# Side-chain replacements in a minibinder against NEURL4

The target was human Neuralized-like protein 4 (NEURL4).

Target sequence: TLEFLENHGKNILLSNGNRTATRVASYNQGIVVINQPLVPQLLVQVRIDFLNRQWTSSLVLGVITCAPERLNFPASACALKRAAWLLRGRGVFHNGLKICEKFGPNLDTCPEGTILGLRLDSSGGLHLHVNGVDQGVAVPDVPQPCHALVDLYGQCEQVTIVNP

Starting binder sequence: SKEDLAKKLIELYKKALELVEKGASEEEIRKLLEEVVKIAEELGDEYLIDFAKLALEEFERGDLDDLRYYIKLALMYAELLLE

The predicted pose of the binder on its target:
């Protein structure tokens, strides 16, 4: 069963059998990680449940290659450096570099109810899905094992894991 | 204006990199990074605030590689605001 790991950002409260993550304070400290590594055939999906438009930036979605159970999470996913490949706004980022200028929709504009998905293909390519539609390969060769990561940043205050 | 603040932030970050490469005093670099935090807070952009604070934290830890990392990330982000 897919759940968020109990090791998470300081401002996260888990509920709904650890399938719902809520950021209960501030705009950051909201990193959560899915409890199973990505494998081909596994589609991890989260629904954006609640946004607070007082903030200008929104959630970050991506993968982390470090073992997540004991990781000391930073205030935001962008500080994870070489351990993470991140989808943020319209770009794809790794280790402080924008490795793709424009990929998929702008995550900062996704409304409540949007379902965002991540999966690996058989070649190690990371795919983004938006409301069930495959957006293609965001990162062509992600090291394995890796786990799906959501940073409930800025506007994004709640997400829930949903089944495909 | 927000454009003026972003331009000032870029200027200060570039100066900070220069001072680090020249081996300027820790006090001079710290004061510059503290001003960067103030300007980022005035500008009100969450990422720029986070990056400014992370840069100062890494400087205080003596981790110049991570300091450079956060400065470069902040510069990229600040330049996006001017587009």
């Amino acid at each position: 069963t897919l759940e968020f790991l109990e090791n998470h950002g300081k401002n996260i409260l888990l509920s709904n059998g650890n399938r719902t993550a809520t950021r209960v304070a501030s705009y950051n400290q909201g990193i959560v990680v899915i409890n199973q590594p990505l494998v081909p055939q596994l589609l991890v999906q989260v629904r954006i449940d609640f946004l607070n438009r007082q903030w200008t930036s929104s959630l970050v979605l991506g993968v982390i290659t470090c073992a997540p159970e004991r990781l000391n999470f930073p205030a935001s996913a962008c500080a994870l450096k070489r351990a993470a490949w991140l989808l943020r706004g319209r770009g794809v980022f790794h280790n402080g570099l924008k490795i793709c200028e424009k990929f998929g929709p702008n995550l900062d504009t996704c409304p409540e109810g949007t379902i965002l998905g991540l999966r690996l293909d058989s070649s190690g390519g990371l795919h983004l899905h938006v409301n069930g539609v495959d957006q293609g390969v965001a990162v062509p060769d992600v090291p394995q094992p890796c786990h799906a990561l959501v940073d409930l940043y800025g506007q994004c205050e709640q997400v829930t894991i949903v089944n495909p | 204006s927000k454009e003026d603040l972003a331009k000032k932030l870029i200027e200060l970050y570039k100066k900070a990199l220069e001072l680090v490469e020249k081996g300027a005093s820790e006090e001079e670099i710290r004061k510059l990074l503290e001003e960067v935090v103030k300007i980022a807070e005035e500008l009100g952009d969450e990422y720029l605030i986070d990056f400014a604070k992370l840069a100062l934290e890494e400087f205080e830890r003596g981790d110049l590689d991570d300091l450079r990392y956060y400065i470069k990330l902040a510069l990229m982000y600040a330049e996006l605001l001017l587009e």

All structures, and the judgements of binding drawn from them, were computed rather than measured.

1. The variant carrying D50I and Y69D was predicted to associate with the target less readily than the template, meaning the best design so far and here the starting binder. In the template, Asp50 on helix 3 hydrogen-bonded to target Tyr27, Asn28 and Tyr153, while Tyr69 on helix 4 lay against target Lys81 and Gly96. The variant could not be placed reliably. An isoleucine side chain cannot form hydrogen bonds, and aspartate offers little packing surface, so either replacement could have been responsible. Neither was kept.

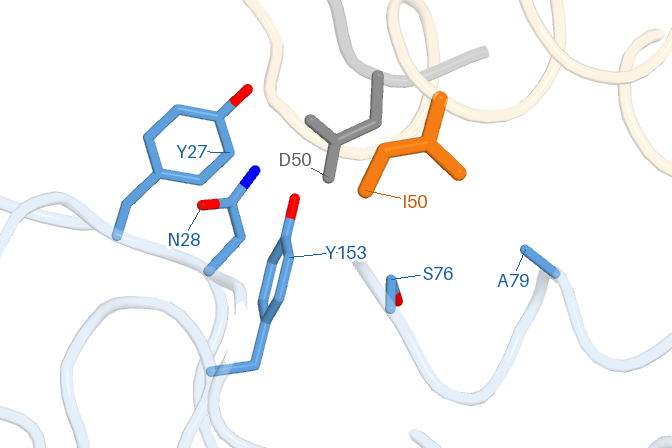
D50I is shown with the old side chain in gray, the new one in orange, and target Tyr27, Asn28, Ser76, Ala79 and Tyr153 in blue. In every panel, a dashed line is a polar contact in that particular model; the text follows the consensus of the predictions, so the two can differ.

2. The pair E46M and L80E was flagged for a predicted gain in affinity. On helix 3, binder Met46 gave up the glutamate's hydrogen bonds to target Thr56, but stayed against Tyr27, Trp55 and Tyr153 and also reached Ser57 and Gly154. On helix 4, binder Leu80 had only grazed target Lys98, whereas Glu80 formed salt bridges with Lys98 and Arg88. A nonpolar chain among aromatic rings and an acid beside basic residues were both plausible contributors. The variant became the template.

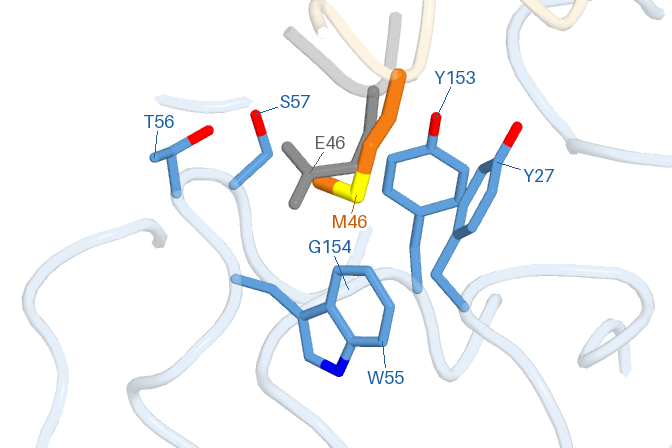
E46M is shown among target Tyr27, Trp55, Thr56, Ser57, Tyr153 and Gly154.

3. Upon Y47M and D50N, the modelled complex formed far less readily. Binder Tyr47, on helix 3, had rested against target Cys78, Arg88 and Tyr153, near the hydrogen bonds made by binder Asp50. No dependable binding mode emerged for the variant. Loss of the aromatic ring, of the negative charge or of both may have undermined this patch. The template was unchanged.

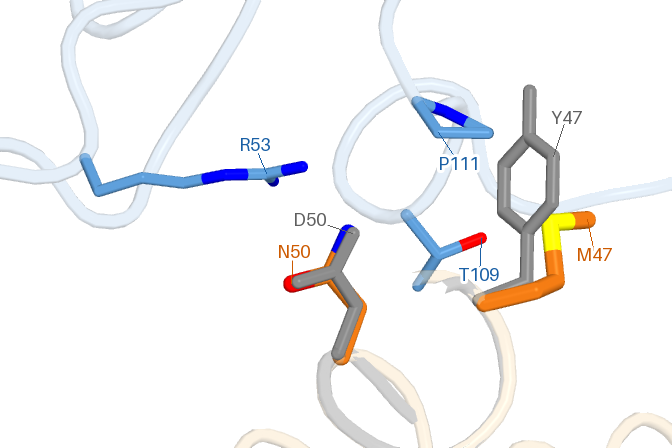
Y47M and D50N are shown near target Arg53, Thr109 and Pro111, with the old binder laid onto the new pose.

4. The variant combining M46L, F51Y and Y77W was predicted to associate far more readily than the template. Binder Leu46 stayed among target Tyr27, Trp55 and Tyr153, and its backbone gained a hydrogen bond to Thr56. On helix 3, binder Tyr51 preserved the phenylalanine's packing against target Cys78, though not Ala79, and added a hydrogen bond to Arg88. On helix 4, binder Tyr77 had packed against and hydrogen-bonded to that arginine, whereas Trp77 merely brushed it and target Ser57. The contacts pointed to Leu46 or the new hydroxyl of Tyr51, although no replacement was tested alone. All three were carried forward.

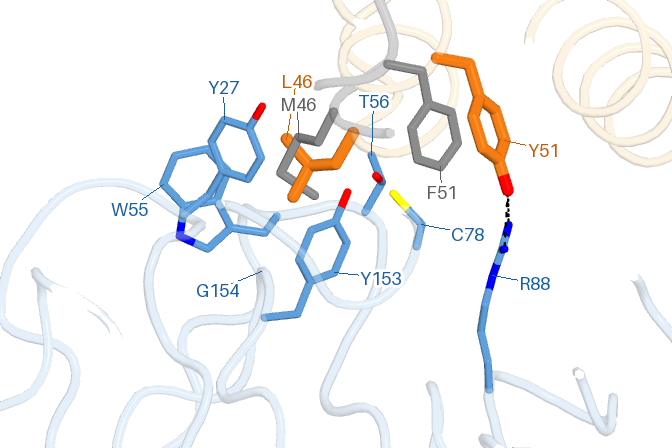
M46L and F51Y are shown with target Tyr27, Trp55, Thr56, Cys78, Arg88, Tyr153 and Gly154.

5. For L54I, M76Q and W77Y, the prediction signalled little change in affinity. Binder Leu54, on helix 3, had packed against target Ala79, which Ile54 scarcely reached. On helix 4, Gln76 skimmed target Lys98 where methionine had lacked a stable partner, and Tyr77 touched target Ser57 and Arg88 as lightly as tryptophan had. These contacts appeared peripheral, and the replacements were not adopted.

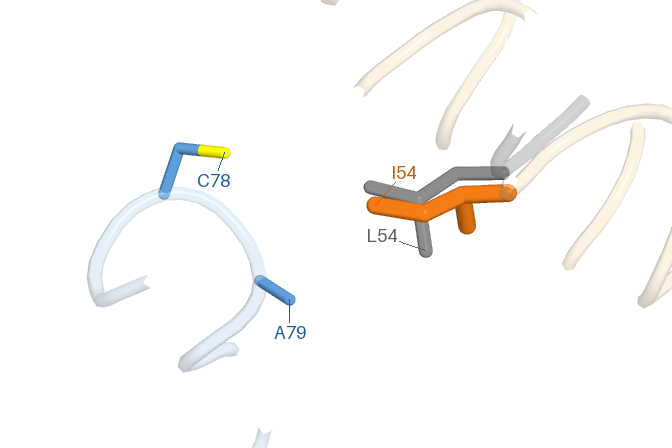
L54I is shown beside target Cys78 and Ala79.

6. With L46E and Y69L, the computed complex formed about as readily as before. Binder Glu46 packed against the same aromatic residues as leucine and hydrogen-bonded to target Thr56 and the backbone of Ser57. Binder Leu69 lost the tyrosine's hydrogen bond to the backbone of target Asn95 and most of its packing against Lys81 and Leu97. The salt bridge from binder Glu80 to target Lys98 also disappeared. Gains may have offset losses, or both positions may have been tolerant. The template was retained.

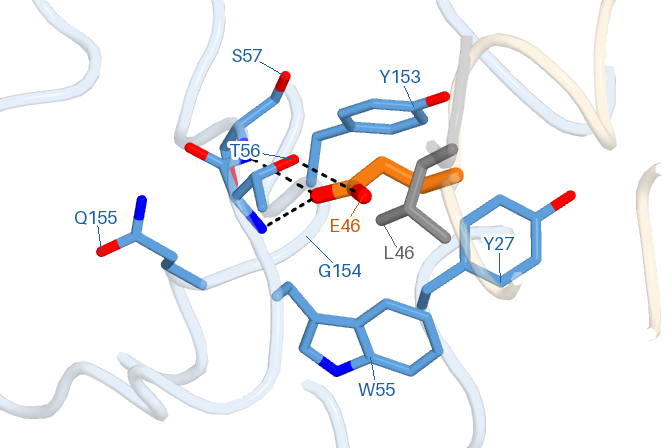
L46E is shown with target Tyr27, Trp55, Thr56, Ser57, Tyr153, Gly154 and Gln155.

7. The variant bearing K72Q and W77Y was predicted to associate slightly more readily than the template. Neither lysine nor glutamine at binder position 72, on helix 4, held a persistent contact. Binder Trp77 had grazed target Ser57 and Arg88, and Tyr77 grazed only Arg88. The contacts did not explain the small gain, but both replacements entered the template.

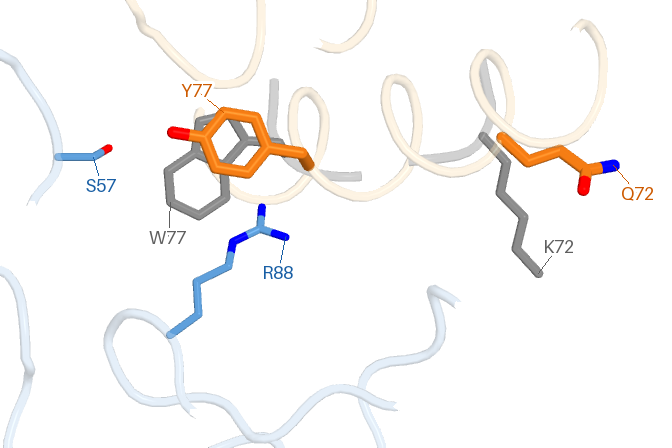
W77Y and K72Q are shown with target Ser57 and Arg88.

8. The pair V20L and Q72K registered as roughly neutral for predicted affinity. Binder position 20, on helix 1, did not engage the target with either side chain, and the restored Lys72 only just reached target Leu97. Since reversing K72Q had little apparent effect here, the preceding gain may have owed more to W77Y, although that replacement had brought no net benefit in trial 5. The template kept Val20 and Gln72.

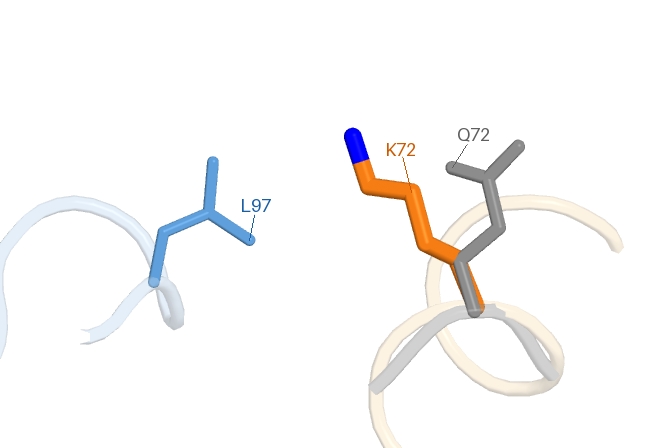
Q72K is shown beside target Leu97.

9. Upon Y47T and I49W, both on helix 3, the modelled complex formed far less readily. Binder Tyr47 had spanned target Ser57, Cys78, Arg88 and Tyr153, whereas binder Ile49 had made only glancing contact with target Tyr27. The variant's placement was too uncertain to assign new contacts. Threonine was probably too short to replace the ring, consistent with the loss that accompanied Y47M, but a bulky tryptophan might also have crowded target Tyr27. Both replacements were discarded.

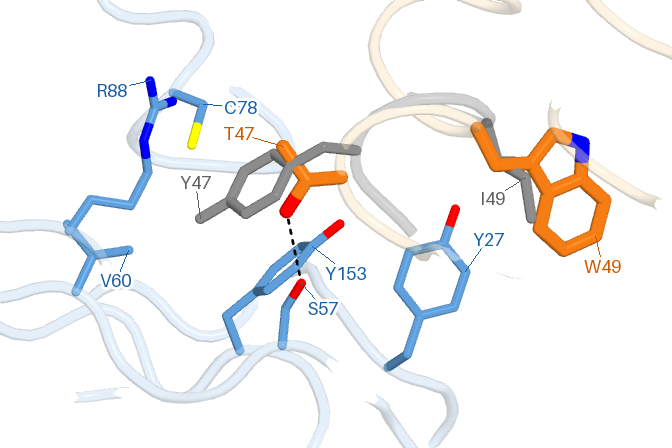
Y47T and I49W are shown with target Tyr27, Ser57, Val60, Cys78, Arg88 and Tyr153.

10. The variant with E42K, L43S, Q72K, M76L and E79K was predicted to associate more readily than the template. None of the outgoing residues had a lasting target contact. Afterwards, binder Lys72 and Leu76 on helix 4 lightly touched target Leu97, while Lys79 on that helix and Lys42 and Ser43 on helix 2 remained unengaged. Such marginal contacts did not account for the gain, which might have reflected the more positive charge or an effect on the binder's own fold. All five replacements were carried forward.

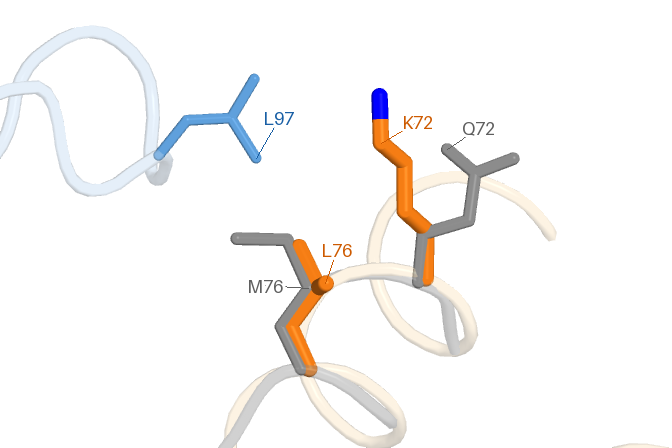
M76L and Q72K are shown beside target Leu97.

11. For E41K and K53Q, no appreciable shift in affinity was predicted. Binder position 41, on helix 2, had no regular target partner before or after, and Gln53 on helix 3 skimmed target Tyr27 just as lysine had. Charge at these outlying positions seemed to matter little, and the template stood.

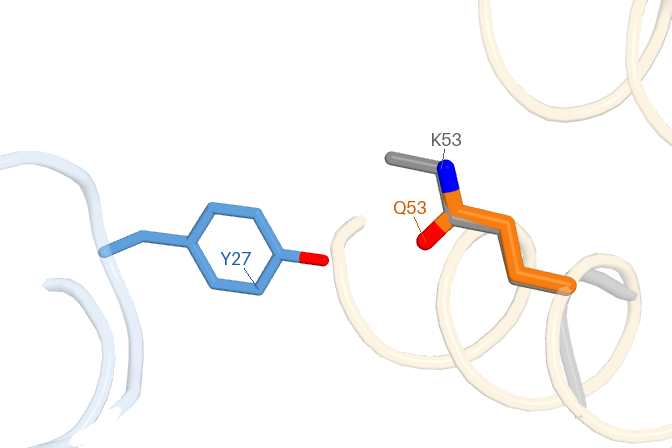
K53Q is shown beside target Tyr27.

12. After D50N, L73Y and E80T, the computed complex formed far less readily. In the template, Asp50 hydrogen-bonded to target Tyr27, Ser76 and Tyr153, Leu73 on helix 4 lay against target Gly96 and Leu97, and Glu80 paired with target Lys98. The variant had no trustworthy pose. Tyrosine may have been too large for the leucine's place, and threonine could not sustain a salt bridge. Every variant lacking Asp50 had also fared worse, suggesting that the target's hydroxyl groups preferred a charged acceptor, though Asp50 was never replaced alone. None of these replacements was kept.

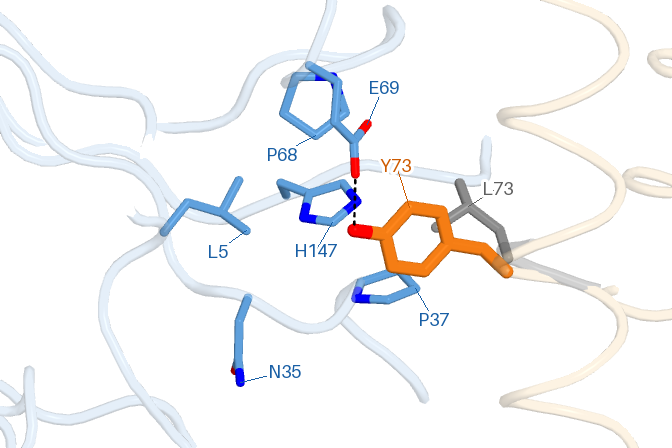
L73Y is shown with target Leu5, Asn35, Pro37, Pro68, Glu69 and His147, with the old binder laid onto the new pose.

13. The variant carrying E41K and K42Q was expected to associate about as readily as the template. Neither of these helix 2 positions engaged the target consistently before or after, so rearranging their charges presumably left the interface undisturbed. The template was retained.

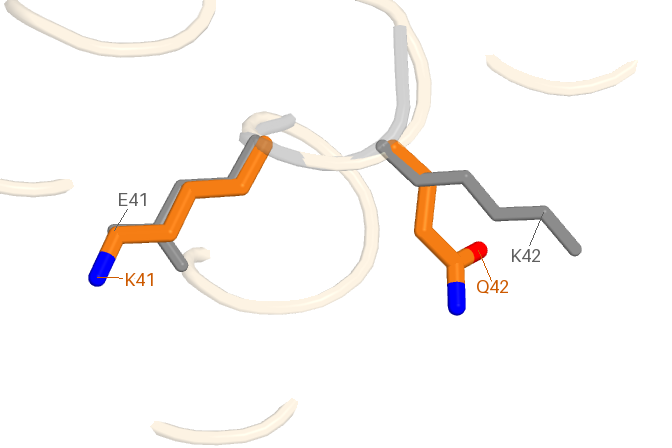
E41K and K42Q are shown with no target residue close enough to be drawn.

14. The single replacement D66Q was flagged as making little difference to predicted affinity. Binder Asp66, on helix 4, had formed a salt bridge with target Lys81. Gln66 hydrogen-bonded to the same lysine, as binder Tyr70 now did too. Neutral polar contacts could apparently stand in for this charge pair. The replacement was not adopted.

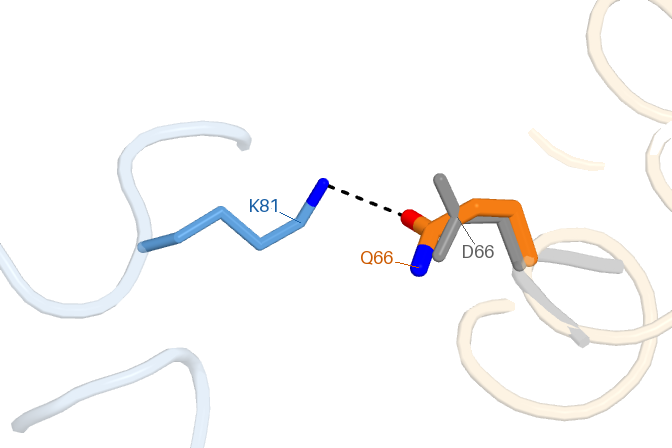
D66Q is shown beside target Lys81.

The best design overall was the template from trial 10, which had a confidently modelled interface and was predicted to bind far better than the starting binder. It carried E42K, L43S, E46L, F51Y, M76L, E79K and L80E, positions 72 and 77 having returned to their original residues.

Final binder sequence: SKEDLAKKLIELYKKALELVEKGASEEEIRKLLEEVVKIAEKSGDLYLIDYAKLALEEFERGDLDDLRYYIKLALLYAKELLE

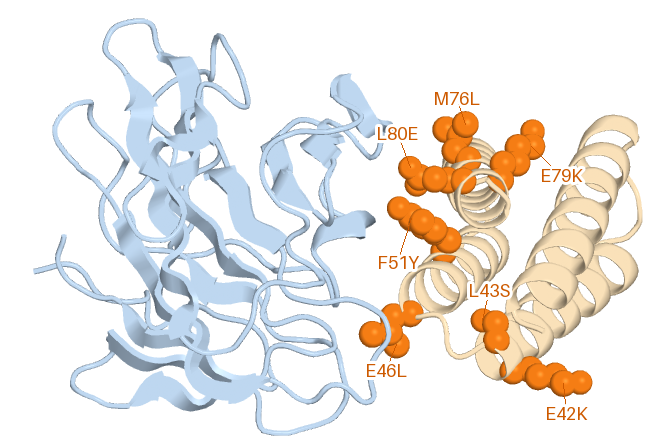
The whole final complex is shown with the target in pale blue, the binder in pale orange, and side chains that differ from the start as orange spheres.

The predictions favored an interface centred on binder helix 3, with tyrosine at position 47 against target Cys78, Arg88 and Tyr153, and aspartate at position 50 bonding to target Tyr27, Ser76 and Tyr153. Position 46 suited a side chain able to pack among target Tyr27, Trp55 and Tyr153, as leucine, methionine and glutamate all did. Leucine there, together with a tyrosine at position 51 that bonded to target Arg88, featured in the largest gain.

On helix 4, the favored arrangement placed binder Leu73 against target Gly96 and Leu97, and Glu80 beside target Lys98, despite the like charge of nearby target Glu101. Binder Tyr69 packed against target Lys81, although a variant with leucine there fared similarly, and either aspartate or glutamine served at position 66. The predictions disfavored variants that removed the ring at position 47 or the carboxylate at position 50, even by a change as modest as asparagine. Bulky aromatics at positions 49 and 73, aspartate at 69 and threonine at 80 also warranted caution, but each appeared only alongside one of those removals, so their individual costs remained unresolved.